Q: The target is the catalytic domain of a dual specificity phosphatase from Ferrimonas.

Target sequence: MTHSDTLTPWWIIPGRLAGMRKPQTHELDTLAKSRFQAVVSLLENEDNHQLYHNWQLPYLWLPTEDGQTVSPQQLQQLEQFIDRFDGAVAIHCNDGRKRTVSAIAAYLIRKEHDFEQALKLASKGQPPIELDEPQLLSLLQIAKVVQ

Starting minibinder: MEFNTVEEAIDELERITAEEGNPEIKELLQKIADSFKEDVKTGVYPPEGDPEELRREVENFRNLQRAFEKLLAQQ

This is the structural model for those sequences.
Amino acid sequence: MTHSDTLTPWWIIPGRLAGMRKPQTHELDTLAKSRFQAVVSLLENEDNHQLYHNWQLPYLWLPTEDGQTVSPQQLQQLEQFIDRFDGAVAIHCNDGRKRTVSAIAAYLIRKEHDFEQALKLASKGQPPIELDEPQLLSLLQIAKVVQ
Amino acid sequence: MEFNTVEEAIDELERITAEEGNPEIKELLQKIADSFKEDVKTGVYPPEGDPEELRREVENFRNLQRAFEKLLAQQ
Repeated sequence: MTHSDTLTPWWIIPGRLAGMRKPQTHELDTLAKSRFQAVVSLLENEDNHQLYHNWQLPYLWLPTEDGQTVSPQQLQQLEQFIDRFDGAVAIHCNDGRKRTVSAIAAYLIRKEHDFEQALKLASKGQPPIELDEPQLLSLLQIAKVVQ
Repeated sequence: MEFNTVEEAIDELERITAEEGNPEIKELLQKIADSFKEDVKTGVYPPEGDPEELRREVENFRNLQRAFEKLLAQQ
């Protein structure tokens, strides 16, 4: 099984926040050239932690179960981490689809308050958005509280 | 599944929305359906579509409906 030949983060907030799949070892140079200052991993395992450390790339680990979204505590950590940097932060899970989209949507709802727009931005306007029902429920709960 | 064209998918989104009895759920569903229709109109989504993507869009629309029903049931 292969990922896309080229790591291509998609911008959610240009210059500030992008989603991506899990980068491979040789793709860390791409992140540096694209001026990413930090990374967030949503994987349940420690994949790439040593790689990020060796590249002196700040990272945050928010382990998230497949089919779920970040917890309220994890969302607060994500917000604080992004705020530490003036430049770009990249978020990933394994393939950059469900968990990454869900976490970004949660973050945007906290900042933008519009559920539909947050989903559209997190998926980069690309249908289909393949979020699982528990992820959608969590996002709706966040939207209802922040309103 | 049965949705081979963008128009067929739009028709299904509108049908699901029209049959929805809860006004809060209906409002969100209509907003999402309108957003998709606008994306087709402006060329953000290709008008010829991809049947598998269209089927998933409809499936995700139903998943959102179910999630919202679950949210309201918790109240």

A: All structures and binding outcomes here are computed predictions, not measurements.

Q: Would replacing D with Q at position 39 and Y with W at position 45 improve the starting binder?

A: No, a large setback is predicted. Binder D39 originally forms a salt bridge with target K120, and Y45 rests on target P127. The variant cannot be placed reliably on the target, so its contacts offer no explanation.

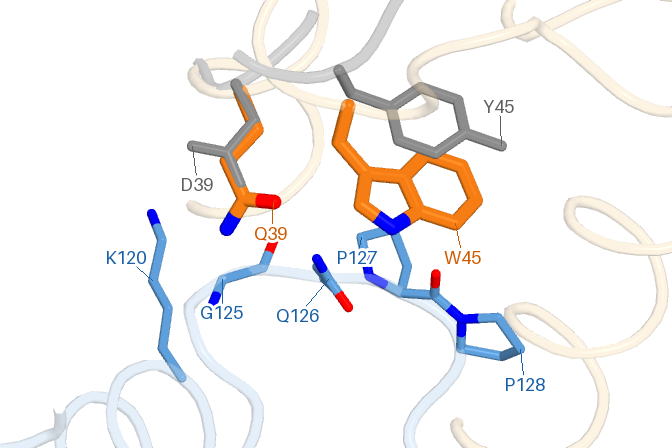
D to Q at position 39 and Y to W at position 45, overlaid on the earlier pose, with old side chains gray, new ones orange and target residues, including K120 and P127, blue. Each close-up shows one of several predicted models, with close polar atoms joined by dashes; the text goes by what most predictions agree on, which may be fewer bonds.

Q: What do I to F at position 32 and Q to M at position 74 do to predicted engagement?

A: Stronger engagement is predicted, making this the best design so far. In the binder's second helix, I32 meets only target E116, whereas F32 also reaches F115 and L119. Binder position 74 trades a hydrogen bond with target Q141 for packing against L137. Either added nonpolar contact could help.

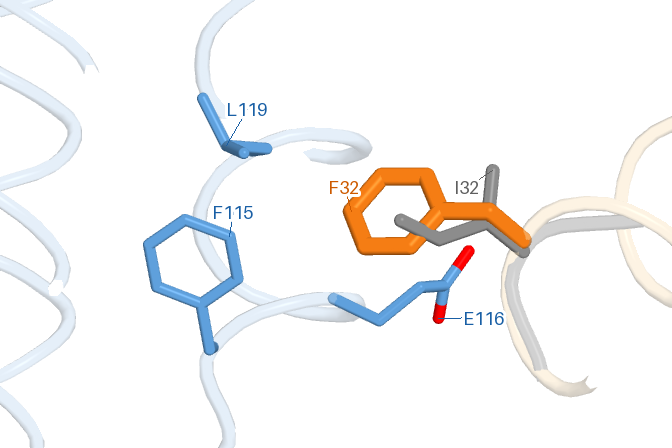
I to F at position 32, with target F115, E116 and L119.

Q: Is weaker binding predicted for R to V at position 56, E to Q at position 59 and F to A at position 68?

A: No, better binding is predicted, and all three carry forward. Binder V56 gives up a salt bridge with target E130 but lies along the loop from P128 to E130. Binder Q59 now meets E130 too, perhaps because it carries no repelling charge, while A68 largely loses contact with target L140. No single replacement can be credited.

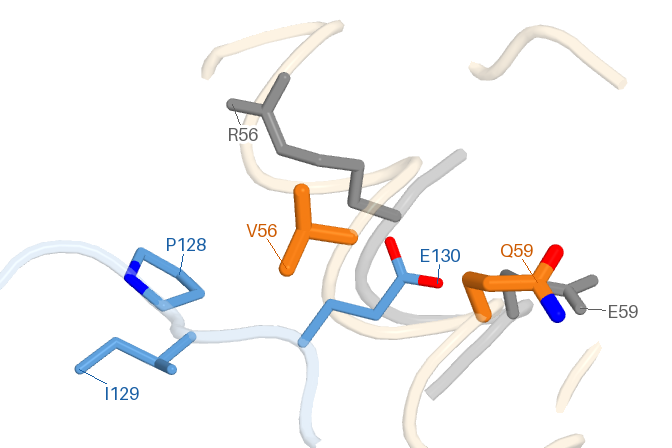
R to V at position 56 and E to Q at position 59, with target P128, I129 and E130.

Q: Would E to A at position 24, V to A at position 44 and K to R at position 70 be an improvement?

A: No, the predicted change is lateral, and the variant is not kept. Binder A24 touches target V146, and R70 adds a salt bridge with target E133, without evident net benefit. Binder position 44 has no lasting contact before or after.

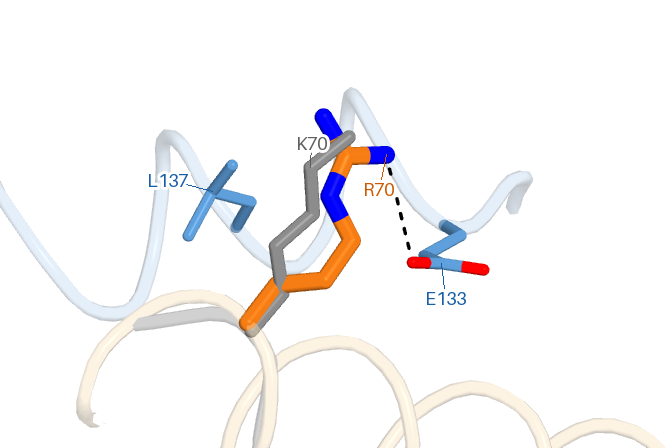
K to R at position 70, with target E133 and L137.

Q: What follows from L to H at position 28?

A: Much weaker engagement is predicted. Binder L28 sits against target F115 and V145. Histidine leaves F115 and hydrogen bonds to target E116, while binder S35 loses its own bond to E116 and binder K31 its salt bridge with target D114. A polar ring seems to suit this nonpolar spot poorly and to disturb its neighbours.

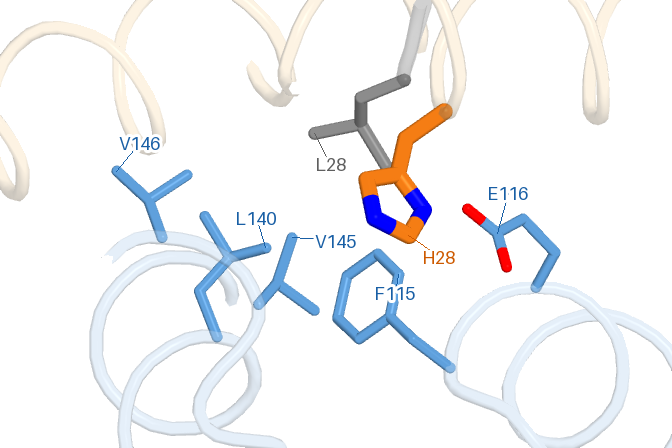
L to H at position 28, with target F115, E116 and V145.

Q: Is the variant with N to F at position 60 expected to bind less well?

A: No, better binding is expected, and this becomes the best design so far. In the binder's third helix, N60 touches target E130 and hydrogen bonds to the backbone of L131. Phenylalanine instead nestles against target L119, I129 and L136. Binder F32 also gains target I129, and binder F36 and D39 gain target P127. Covering this hydrophobic patch apparently outweighs the lost hydrogen bond.

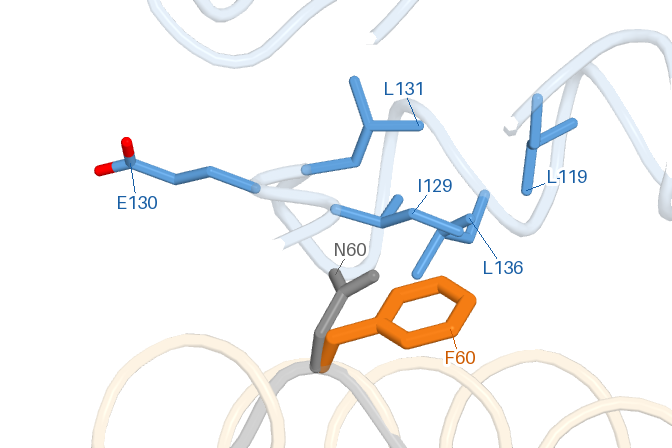
N to F at position 60, with target L119, I129, L131 and L136.

Q: Would we gain from L to W at position 28, V to Q at position 44 and A to I at position 67?

A: No, a large setback is predicted. Binder position 28 leaves target F115 and V145 for L140, and position 44 loses target Q126. Binder I67 keeps target L137 but exchanges L136 for E133 and L140. Extra bulk may spoil the fit, though the three effects cannot be separated.

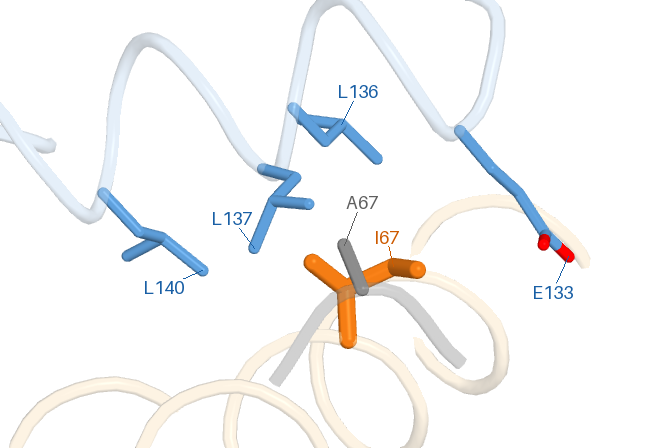
A to I at position 67, with target E133, L136, L137 and L140.

Q: What is the forecast for K to N at position 70?

A: Probably no change in modelled engagement, so lysine stays. A hydrogen bond to target E133 replaces the salt bridge, and contact with target L137 disappears. The binder does not seem to depend on a charge here.

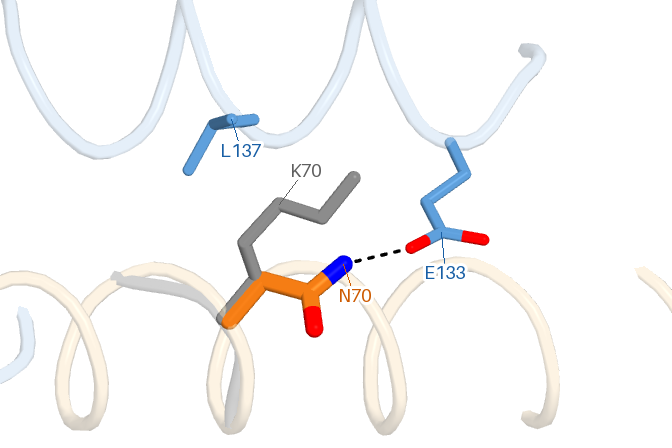
K to N at position 70, with target E133 and L137.

Q: Is weaker binding expected with E to F at position 24?

A: No, comparable binding is predicted, and glutamate remains. Binder E24 only grazes target V146. The ring reaches Q147 at the end of the target chain, but binder L28 loses target V145, possibly offsetting any gain.

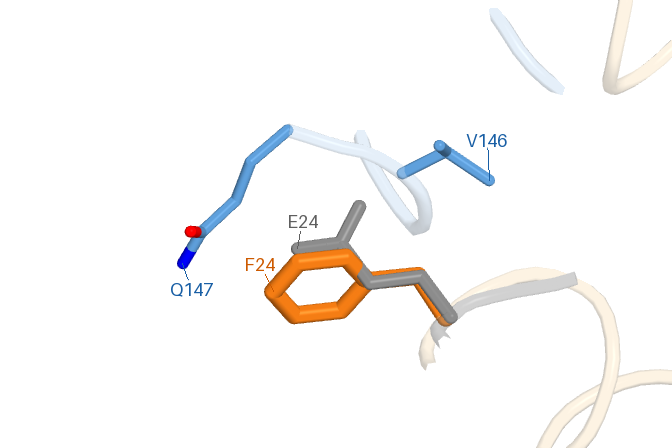
E to F at position 24, with target V146 and Q147.

Q: Would F to L at position 32, F to Y at position 36 and M to I at position 74 beat the best design so far?

A: No, a setback is predicted. Binder L32 retains target E116 but loses F115, L119 and I129. Binder Y36 lets go of target P127, and I74 leaves target L137 and just brushes Q141. Reduced nonpolar packing is a likely cause.

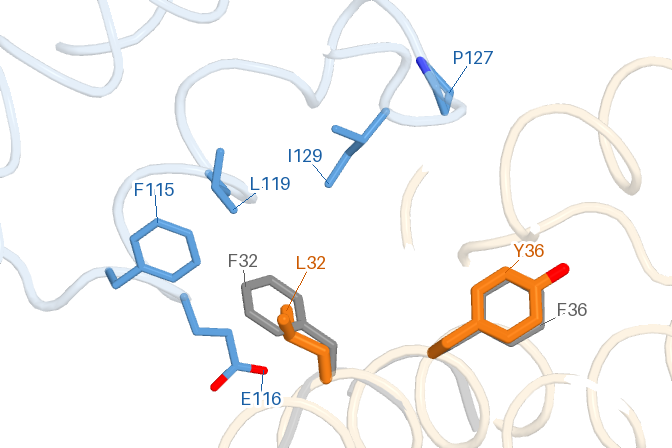
F to L at position 32 and F to Y at position 36, with target F115, L119, P127 and I129.

Q: How does modelled engagement respond to V to L at position 44, A to Y at position 67 and L to V at position 72?

A: It is predicted to be much weaker. Binder Y67 keeps target L136 and L137 and adds E133, and V72 still meets target V146. However, binder positions 32, 36, 39 and 44 lose contacts along the target loop from Q126 to I129. A large ring in place of alanine may lever the binder away, though that replacement is not isolated.

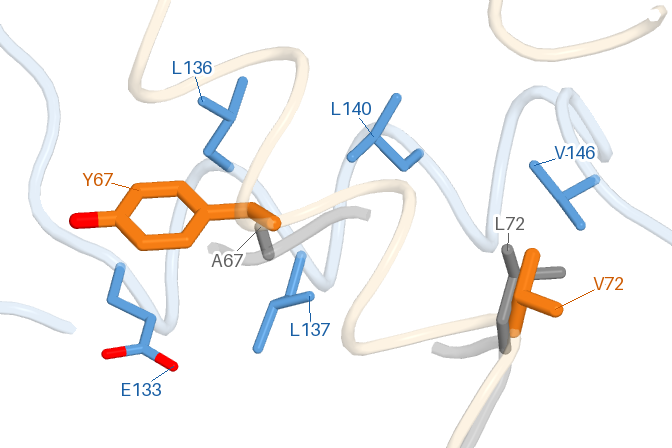
A to Y at position 67 and L to V at position 72, with target E133, L136, L137 and V146.

Q: Are F to V at position 60, N to I at position 63 and L to M at position 72 expected to weaken binding?

A: Yes, far weaker binding is predicted. Binder V60 touches target I129 and E130 but seems too short to reach L119 and L136. Binder I63 gains target L136 but cannot keep the hydrogen bond to the L131 backbone. Either loss may matter, while binder position 72 stays on target V146.

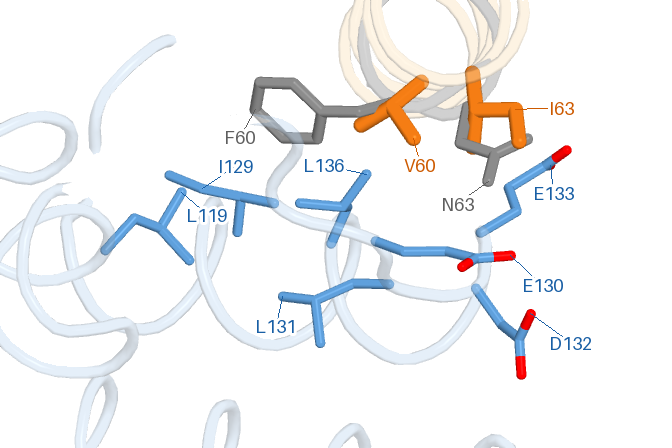
F to V at position 60 and N to I at position 63, with target L119, I129, L131 and L136.

Q: Would D to Q at position 39 alone be an improvement?

A: No, it is predicted to be a lateral move, and aspartate stays. Glutamine keeps contact with target P127 and loses the salt bridge with K120, which therefore looks dispensable. That casts suspicion on binder W45 in the earlier pair, although the surrounding design has since changed.

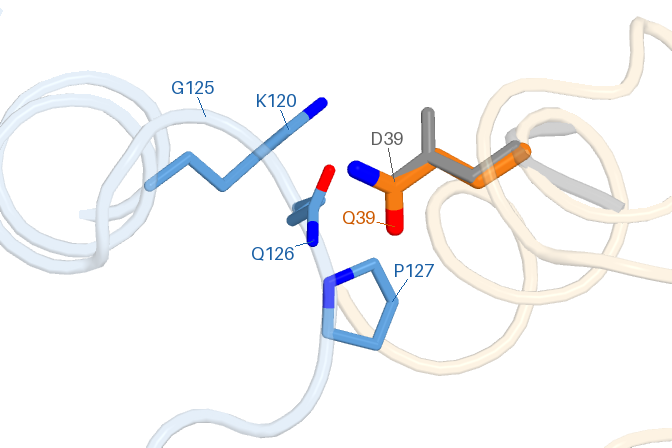
D to Q at position 39, with target K120 and P127.

Q: What is the consequence of E to Q at position 24?

A: Engagement is predicted to stay about level, so the replacement is not adopted. Both side chains merely skim the target's tail around V146, which may explain why the charge matters little.

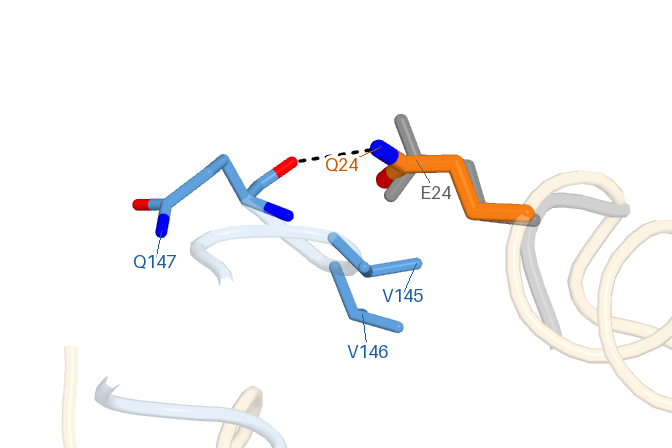
E to Q at position 24, with target V145, V146 and Q147.

Q: Is poorer binding predicted for K to R at position 31, V to I at position 44 and N to Y at position 63?

A: No, similar binding is expected, and none carries forward. Binder R31 keeps the salt bridge with target D114 and adds one with E116, while I44 stays on target Q126. Binder Y63 loses the backbone hydrogen bond to target L131 and lies against D132 and E133. These effects may be small or may cancel.

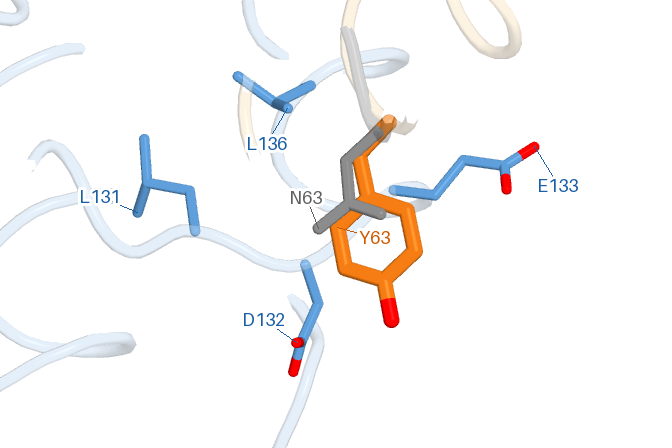
N to Y at position 63, with target L131, D132 and E133.

Q: Would M to R at position 74 improve on the best design so far?

A: No, the prediction is about even, and methionine stays. Binder M74 rests on target L137, whereas arginine makes only glancing contact with L137 and Q141. This hints that binder position 32 matters more in the variants that change both.

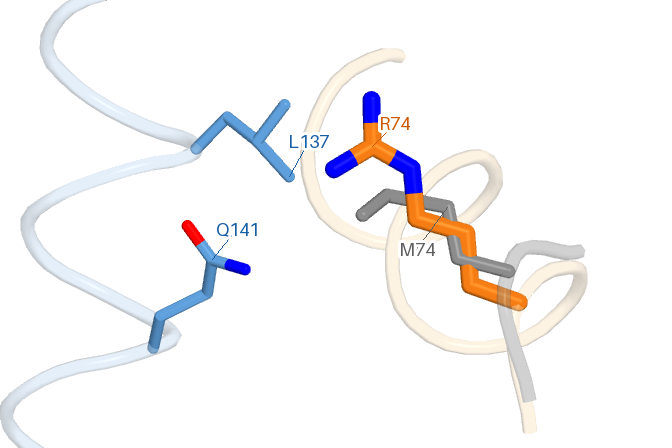
M to R at position 74, with target L137 and Q141.

Q: What is predicted for Y to W at position 45, E to A at position 53 and F to E at position 60?

A: Much weaker engagement is expected. Binder W45 loses target P127, and A53 scarcely reaches target P128. Binder E60 hydrogen bonds to the backbone of target L131 but abandons L119 and L136. A charge beside that hydrophobic patch is plausibly costly, though all three replacements may contribute.

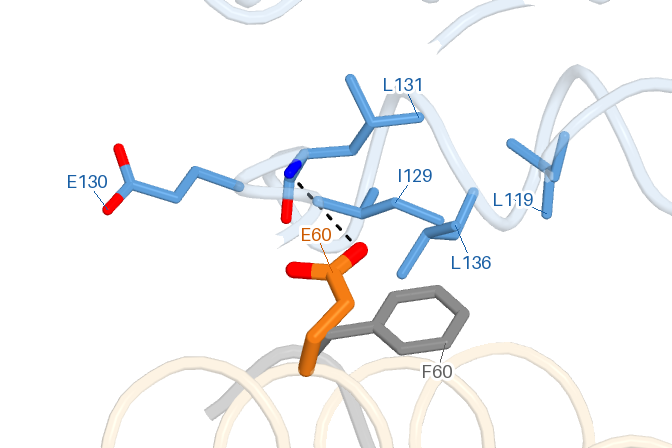
F to E at position 60, with target L119, I129, L131 and L136.

Q: Which design is best overall?

A: It is the one carrying F32, V56, Q59, F60, A68 and M74, which is predicted to bind far better than the start.

Its sequence: MEFNTVEEAIDELERITAEEGNPEIKELLQKFADSFKEDVKTGVYPPEGDPEELRVEVQFFRNLQRAAEKLLAMQ

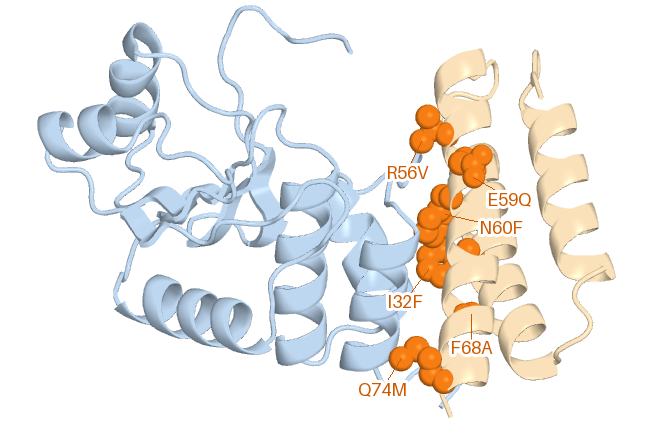
The whole final complex, with the target pale blue, the binder pale orange and side chains that differ from the start as orange spheres.

Q: What does this target want from a binder?

A: The predictions favor hydrophobic coverage of target F115, L119, I129 and L136. The clearest evidence is for phenylalanine at binder position 60 and for leucine over histidine at 28, while phenylalanine at 32 has support from combined replacements. Binder L64, A67 and L71 extend the packing along target L136, L137 and L140, and binder F36, Y45 and V56 line the target loop around P127 and P128.

Individual salt bridges at binder positions 39 and 70 appear optional, and positions 24 and 74 tolerate changes in charge. The predictions argue against histidine at 28 and, less certainly because other replacements accompany them, against tryptophan at 28 or 45, bulky residues at 67, and small or charged residues at 60.